The target is an acyl carrier protein from Planctomycetota.

Target sequence: MMADEIRQAVRTHLLEDVLAGEDPSNLTDDMPLRTSGIIDSMGVIRLTGFLEQRFGIRVEAHETGVENTDTVDAIVSFVESKAD

Starting nanobody (each chain is numbered sequentially): EVQLVESGGGLVQPGGSLRLSCAASGFTFSRSYMAWFRQAPGKEREFVAESNPYGSTNYGASVVGRFTMSRDDSKNTVYLQMNSLRAEDTAVYYCAAVVLTSSGRWLDYWGQGTLVTVSS

Predicted structure:
Amino acid sequence: MMADEIRQAVRTHLLEDVLAGEDPSNLTDDMPLRTSGIIDSMGVIRLTGFLEQRFGIRVEAHETGVENTDTVDAIVSFVESKAD
Amino acid sequence: EVQLVESGGGLVQPGGSLRLSCAASGFTFSRSYMAWFRQAPGKEREFVAESNPYGSTNYGASVVGRFTMSRDDSKNTVYLQMNSLRAEDTAVYYCAAVVLTSSGRWLDYWGQGTLVTVSS
């Protein structure tokens, strides 16, 4: 699974969900999402459902901490680690 | 129609225990993510617990070690076992579900809440 494909899908999800109506250029891949409050706990749960459905991975509830979900870069790395 | 109905709230003494239930209907429960949140007067809603479709759980820092979330797919019900209750646990407790809709989107749904009061 290509990192670019993962990144584009994650960015699209965020821009359709928590960042609906935002200019795509306002979402950078190193921008904090959890620690800034852009994504709350329910947003993380919706993100998890999206990742499992889109990429066929299984995400345990304890794996959705800030370390894996605070930036687009972190989310992409997390998905790559689960897909291997 | 999605429905989430909480029950089991009430008055309990500090150090006591209480078990909340949330009966769910109108969606495929076994493939849904379930959660508990709470809101104390004058405060923002706080994450309490989450259970994914695979039985994995996660807890808020203020409740870990004291609260246990479980789910029973045969009854479309989630539970919150609350032990060692403290005054700061006083809140309205909400059941929430994240559900895959027919459009392919994950949407969140909320129950009406059940009041838990921890007071001597």

All structures and changes in binding described here are computed predictions, not measurements.

## Design 1: positions 33 and 96

The starting nanobody is our first parent sequence. Its CDR1 residue Tyr33 lies against the target's Ile45, Thr48 and Gly49 and hydrogen-bonds to Glu52, while Ala96 in CDR3 touches the target's Met42. With Tyr33→Glu and Ala96→Met, would you expect it to keep, gain or lose binding?

Prediction: Likely to lose a great deal. No reliable pose emerges. Glutamate would put negative charge near the target's Glu52, and methionine may crowd Met42, but we cannot separate the two.

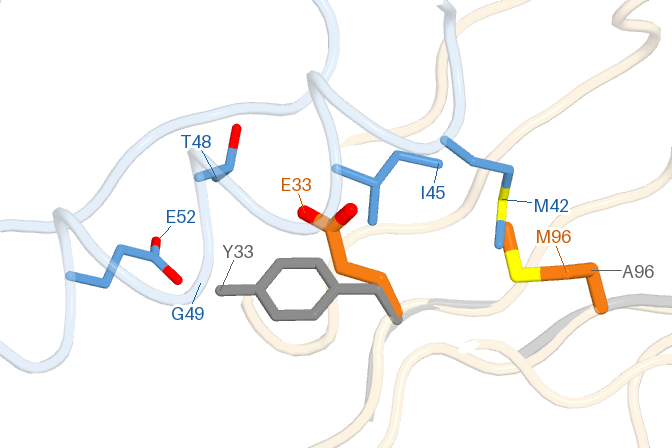
Tyr33→Glu and Ala96→Met laid onto the parent's pose near target Met42, Ile45 and Glu52, with old side chains gray, new ones orange and target residues blue. Dashes in these pictures mark polar contacts in a single prediction; the text counts only contacts that most of the models share.

## Design 2: positions 33, 58 and 97

Besides Tyr33 on its helical patch, the binder has Asn58 in CDR2 resting on the target's Ala61, and Ala97 grazing Met42. Any benefit from Tyr33→Ser, Asn58→Trp and Ala97→Ile?

Prediction: None; the set is a severe liability. The complex cannot be modelled with confidence. Serine probably leaves the ring's space empty, and the two larger residues may not fit.

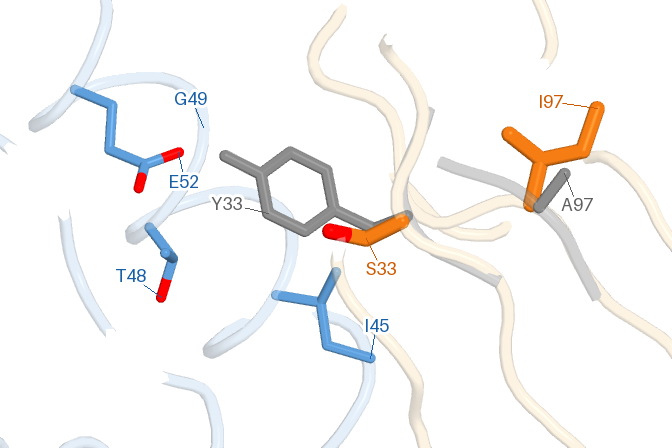
Tyr33→Ser and Ala97→Ile laid onto the parent's pose, with target Ile45, Thr48, Gly49 and Glu52.

## Design 3: positions 56, 57 and 104

In CDR2, Ser56 nestles against the target's Glu60, hydrogen-bonding to it and to the backbone of Ala61. The binder's Thr57 brushes Ala61 and His62, and its Gly104 brushes Gln53. Do Ser56→Asn, Thr57→Ile and Gly104→Ile strengthen binding?

Prediction: No, modelled binding gets weaker. Asn56 only skims Glu60, Ile57 finds no lasting partner, and Ile104 just reaches the target's Phe50. Losing serine's short-range hydrogen bonds is a plausible cause.

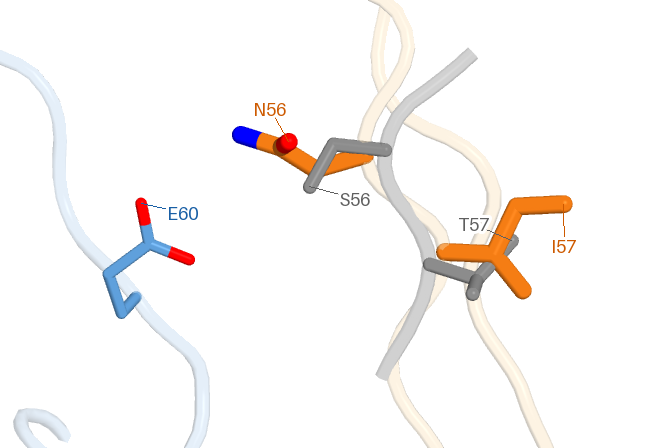
Ser56→Asn and Thr57→Ile beside target Glu60, with the parent laid onto the new pose.

## Design 4: positions 33, 58 and 108

Asp108 in CDR3 touches the target's Met42 and forms a salt bridge with Arg46. Tyr33 still bonds to the target's Glu52, and Asn58 meets Ala61. Could Tyr33→Lys, Asn58→His and Asp108→Val cost the binder some grip?

Prediction: Yes, the predicted grip loosens sharply. No trustworthy pose remains. Lysine might pair with Glu52, but it lacks tyrosine's flat face, and valine cannot form a salt bridge. Either could contribute.

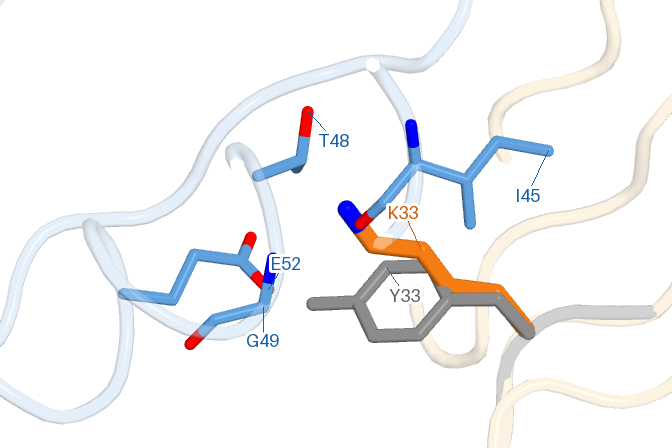
Tyr33→Lys laid onto the parent's pose, facing target Ile45, Thr48, Gly49 and Glu52.

## Design 5: positions 52 and 106

Asn52 in CDR2 hydrogen-bonds to the backbone of the target's Val59. Trp106 in CDR3 covers the target's Arg46 and Gly49, bonding to the Gly49 backbone and to Gln53. Up, down or flat: how do Asn52→His and Trp106→Ile affect binding?

Prediction: Up, and this becomes the parent sequence. His52 keeps the backbone bond and adds contact with Ala61. Ile106 gives up both hydrogen bonds but lies against Arg46 and Phe50. The binder's Tyr33, Glu50 and Leu100 gain packing on the target's Glu52, Ala61 and Gly49, respectively. A snugger fit may explain the gain, though this pair alone cannot tell us which mutation supplies it.

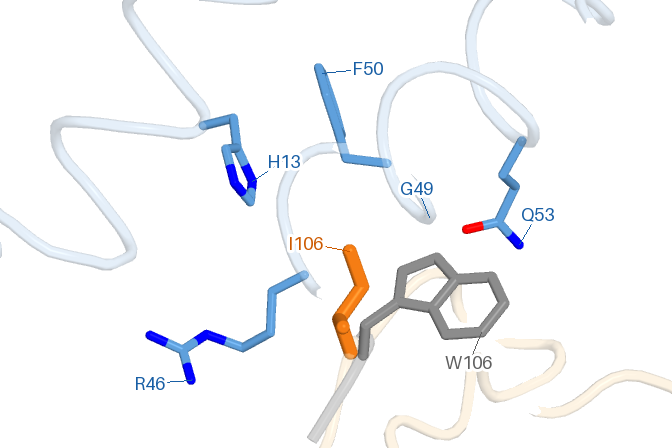
Trp106→Ile among target Arg46, Gly49, Phe50 and Gln53.

## Design 6: position 54

Tyr54 in CDR2 leans on Arg58 in a target loop. Suppose I claim that Tyr54→Met makes a better binder than the parent sequence. Agree or disagree?

Prediction: Disagree; the two are predicted to be about equal, so the parent stays. Met54 leans on Arg58 too, suggesting that this contact needs no aromatic ring.

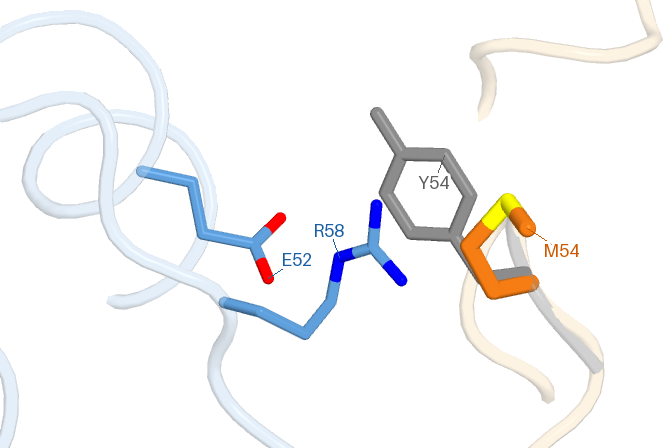
Tyr54→Met near target Glu52 and Arg58.

## Design 7: positions 57, 106 and 108

The binder's Thr57 grazes the target's Ala61, Ile106 sits on Arg46 and Phe50, and Asp108 touches Met42 and pairs with Arg46. Should Thr57→Val, Ile106→Asp and Asp108→Tyr keep, gain or lose binding?

Prediction: Likely a heavy loss. The binder has no convincing placement. Moving the acid from 108 to 106 probably sacrifices the established salt bridge while pressing a charge onto a greasy patch.

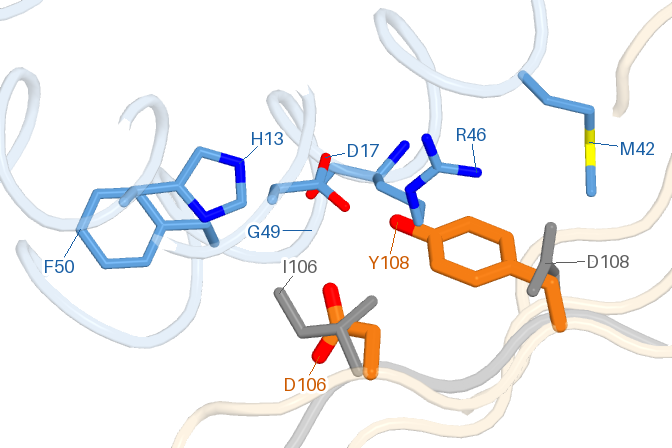
Ile106→Asp and Asp108→Tyr laid onto the parent's pose, near target Met42, Arg46 and Phe50.

## Design 8: positions 96, 100 and 106

In CDR3, Ala96 contacts the target's Met42, Leu100 contacts Gly49 and Gln53, and Ile106 contacts Arg46 and Phe50. Is there any benefit from Ala96→Tyr, Leu100→Phe and Ile106→Phe?

Prediction: None; together they are a major liability. The pose becomes uncertain. Three added rings may overcrowd the helix face, although no single one can be blamed.

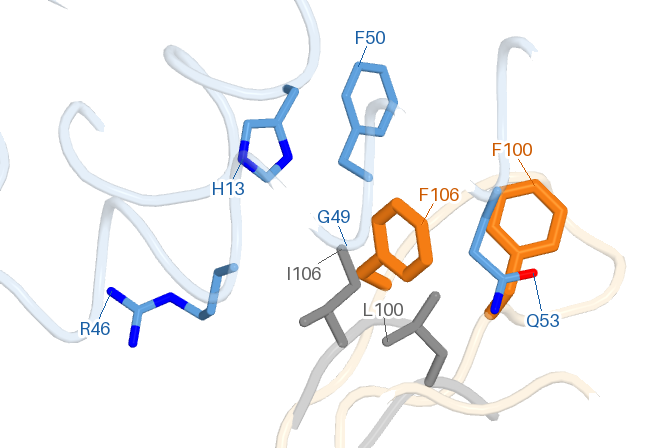
Leu100→Phe and Ile106→Phe with target Arg46, Gly49, Phe50 and Gln53.

## Design 9: positions 52 and 100

His52 bonds to the target's Val59 backbone and touches Ala61, while Leu100 rests on Gly49 and Gln53. Do His52→Ile and Leu100→Asp strengthen binding?

Prediction: No, computed binding is far weaker. There is no dependable pose to inspect. Isoleucine's side chain cannot hydrogen-bond, and aspartate is a poor substitute for leucine's nonpolar surface, so both may hurt.

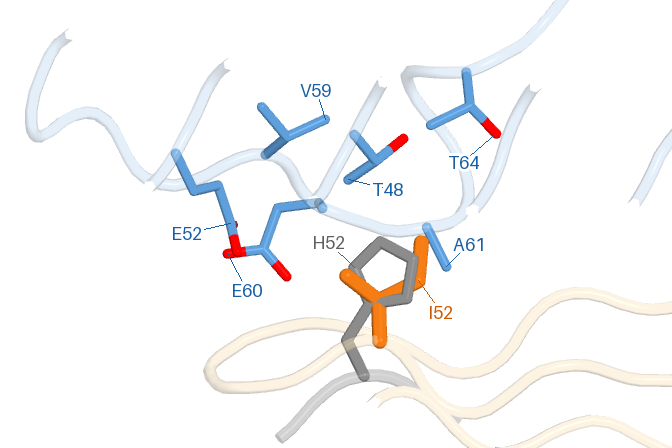
His52→Ile laid onto the parent's pose, near target Val59, Glu60 and Ala61.

## Design 10: position 106

Ile106 lies against the target's Arg46 and Phe50. Could Ile106→Trp, which restores the starting residue, cost the binder some grip?

Prediction: No, the modelled grip tightens, and this is the new parent sequence. Trp106 spans Arg46, Gly49 and Phe50 and bonds to the Gly49 backbone. Its broad ring and NH donor probably suit the surface left open by glycine. The binder's Tyr33 regains Thr48 and its Arg105 bonds to the target's Glu16 backbone, while Leu100 leaves Gly49.

Notice that this design differs from the start only by Asn52→His, so histidine now earns credit for a predicted gain of its own.

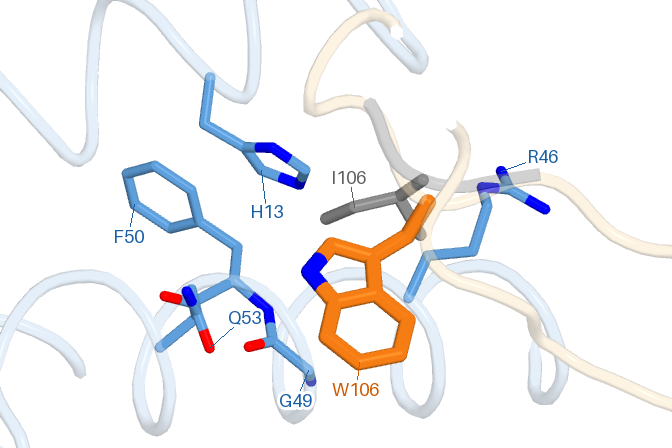
Ile106→Trp against target Arg46, Gly49, Phe50 and Gln53.

## Design 11: positions 52 and 56

His52 and Ser56 hold the target's Val59, Glu60 and Ala61 through hydrogen bonds and packing. Up, down or flat for His52→Asp with Ser56→Leu?

Prediction: Down, a long way. Asp52 forms a salt bridge with the target's Arg58 but sits near the like charge of its Glu52. Leu56 merely brushes Arg58 and Glu60, and the binder's Tyr33, Glu50 and Asp108 each lose some packing. One new ion pair apparently cannot offset the repulsion and lost hydrogen bonds.

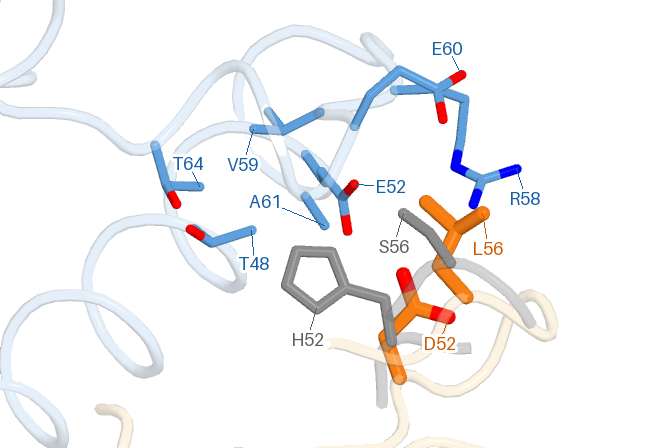
His52→Asp and Ser56→Leu near target Glu52, Arg58, Val59, Glu60 and Ala61.

## Design 12: positions 50, 54 and 58

In CDR2, Glu50 touches the target's Ile45 and Ala61, Tyr54 touches Arg58, and Asn58 touches Ala61. The claim is that Glu50→Pro, Tyr54→Lys and Asn58→Gly improve on the parent sequence. Do you agree?

Prediction: Disagree; it is expected to bind much worse. Pro50 and Lys54 hardly reach Ala61 and Arg58, and Gly58 has no stable contact. Even the unchanged Ser56 lets go of the target's Glu60 and Ala61, suggesting that proline and glycine disturb the shape of CDR2.

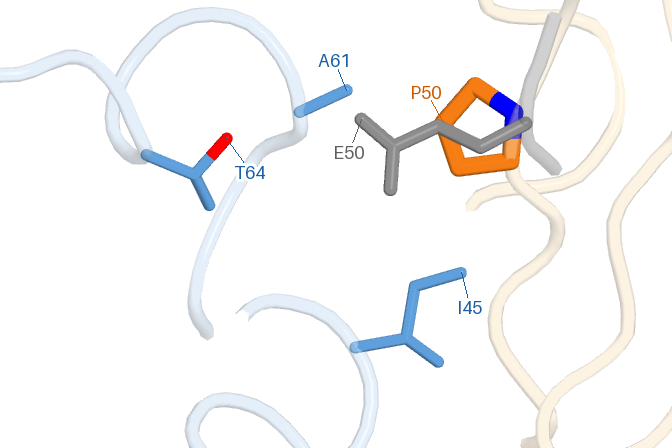
Glu50→Pro with target Ile45, Ala61 and Thr64.

## Design 13: position 33

Tyr33 now packs against the target's Ile45, Thr48, Gly49 and Glu52, and hydrogen-bonds to the last of these. Will Tyr33→Trp keep, gain or lose binding?

Prediction: Likely to lose it, by a wide margin. This mutation alone leaves no credible pose, so being aromatic is not enough. The site probably favors tyrosine's particular size and hydroxyl, which would also fit the results with glutamate, serine and lysine.

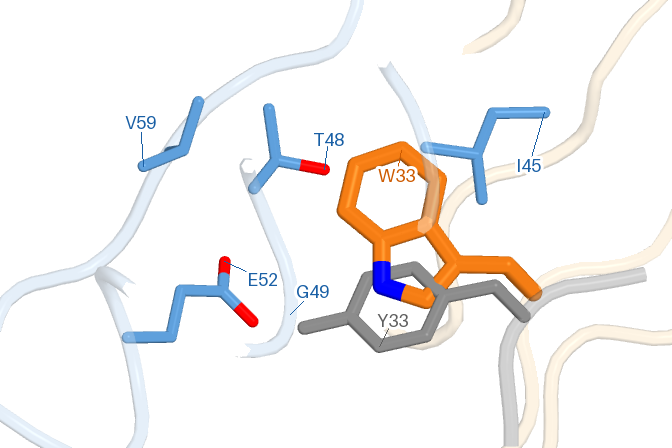
Tyr33→Trp with target Ile45, Thr48, Gly49, Glu52 and Val59.

## Design 14: positions 56, 58 and 108

The binder's Ser56 bonds to the target's Glu60 and Ala61, and Asn58 touches Ala61. Asp108 packs on Met42 and Arg46, forming its salt bridge with the latter. Any benefit from Ser56→Phe, Asn58→Trp and Asp108→Asn?

Prediction: None; the predicted penalty is large. Both rings reach Ala61, and Phe56 also touches Glu60, but serine's bonds disappear. The binder's Glu50 and His52 lose Ala61, and His52 loses its Val59 bond, as though the rings wedge CDR2 away. Asn108 keeps Met42 but offers Arg46 only a hydrogen bond.

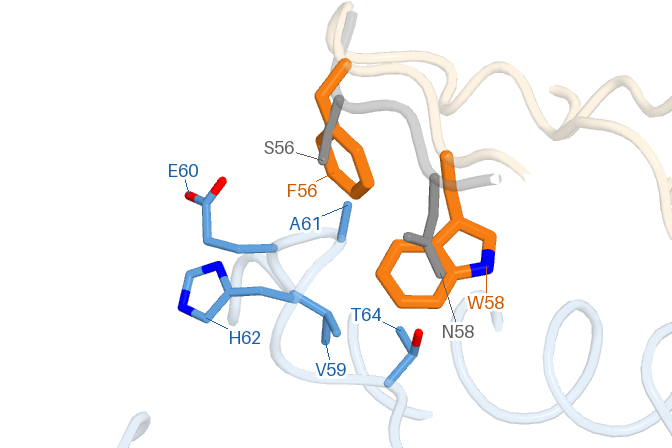
Ser56→Phe and Asn58→Trp beside target Val59, Glu60, Ala61 and His62.

## Design 15: positions 31 and 54

Arg31 in CDR1 makes no persistent contact with the target, and Tyr54 rests on the target's Arg58. Do Arg31→Ser and Tyr54→Arg strengthen binding?

Prediction: No, computed binding stays about the same, and the parent is retained. Ser31 is also out of contact, while Trp106 gains a bond to the target's Gln53. Arg54 packs on Arg58 despite their like charges, perhaps because arginines can stack their flat ends.

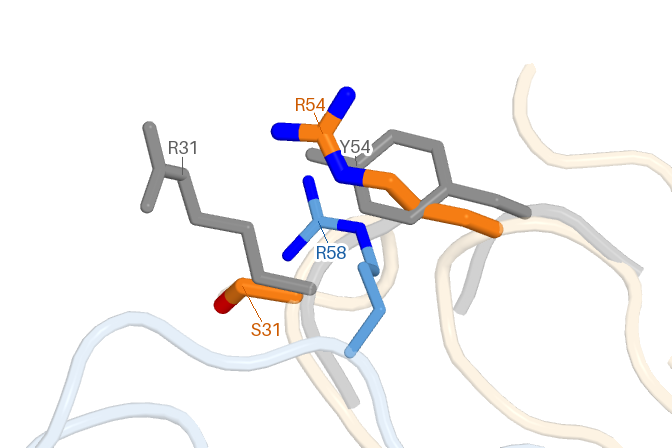
Tyr54→Arg and Arg31→Ser with target Arg58.

## Design 16: positions 54, 99 and 107

Tyr54 again starts against the target's Arg58. In CDR3, Val99 has no regular target contact and Leu107 grazes Arg46. Could Tyr54→Arg, Val99→Ile and Leu107→Val cost some grip?

Prediction: No, the predicted grip tightens, and all three pass into the parent sequence. Arg54 packs near the like charge of Arg58, Ile99 stays out of contact, and Val107 still grazes Arg46. Trp106 gains the Gln53 bond, while Ala96 and Asp108 lose packing on the target's Met42 and Arg46, respectively.

These contacts do not explain the gain. Since Arg54 brought no advantage in design 15, the CDR3 mutations may help by shaping their loop, but neither is tested alone.

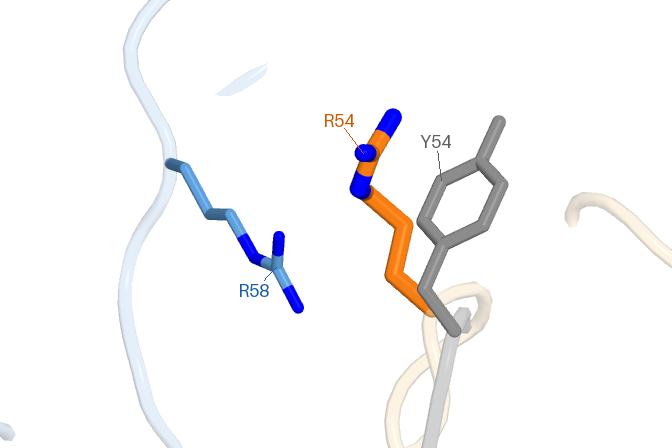
Tyr54→Arg next to target Arg58.

## Design 17: position 98

Val98 in CDR3 sits among the target's Met42, Ile45 and Arg46. Does Val98→Phe send binding up, down or leave it flat?

Prediction: Down, steeply, and the parent stands. No confident arrangement is found. Valine probably fills this space already, leaving no room for a phenyl ring.

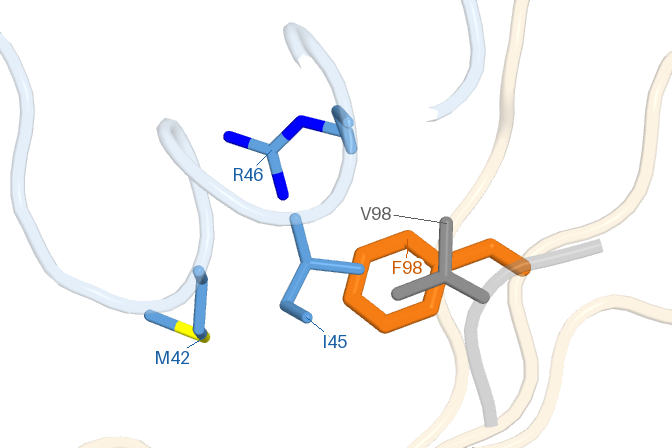
Val98→Phe with target Met42, Ile45 and Arg46.

## What this target wants

The best is design 16, which carries Asn52→His, Tyr54→Arg, Val99→Ile and Leu107→Val. It has a confidently modelled interface and is predicted to bind far better than the start.

Final sequence: EVQLVESGGGLVQPGGSLRLSCAASGFTFSRSYMAWFRQAPGKEREFVAESHPRGSTNYGASVVGRFTMSRDDSKNTVYLQMNSLRAEDTAVYYCAAVILTSSGRWVDYWGQGTLVTVSS

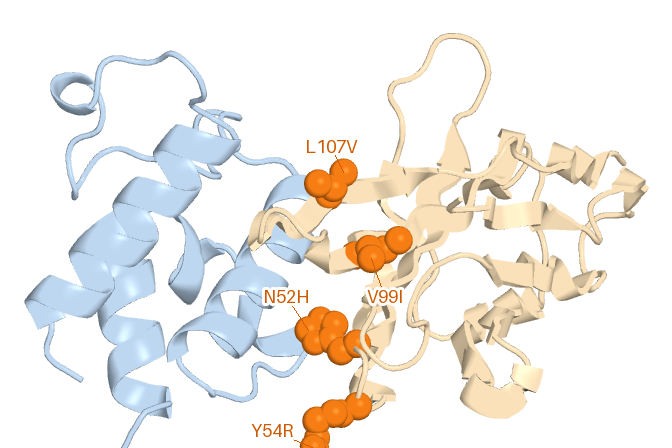
The final complex, with the target pale blue, the binder pale orange and side chains that differ from the start as orange spheres.

Along the target's helix from Ser41 to Gln53, the predictions favor closely fitted side chains: tyrosine at binder position 33, compact valine at 98, and tryptophan at 106 over Gly49. Leu100 touches the target's Gln53, while the framework's Phe37, Phe47 and Trp110, never varied here, cover Ser41 and Met42. The binder's Asp108 and Arg105 pair with the target's Arg46 and Asp17, though neither bridge is tested alone.

Along the target's Val59 to Ala61, the predictions favor precise hydrogen bonding from histidine at binder position 52 and small serine at 56, supported by packing from Glu50 and Asn58. Position 54 is more forgiving, accepting tyrosine, methionine or arginine.

The clearest things to avoid are larger rings at 33 and 98, each very costly in the models by itself. Evidence from combined mutations also argues against acids near the target's Glu52 or on the binder's nonpolar CDR3 contacts, bulk at 56 and 96, proline and glycine at 50 and 58, and removing the charge at 108.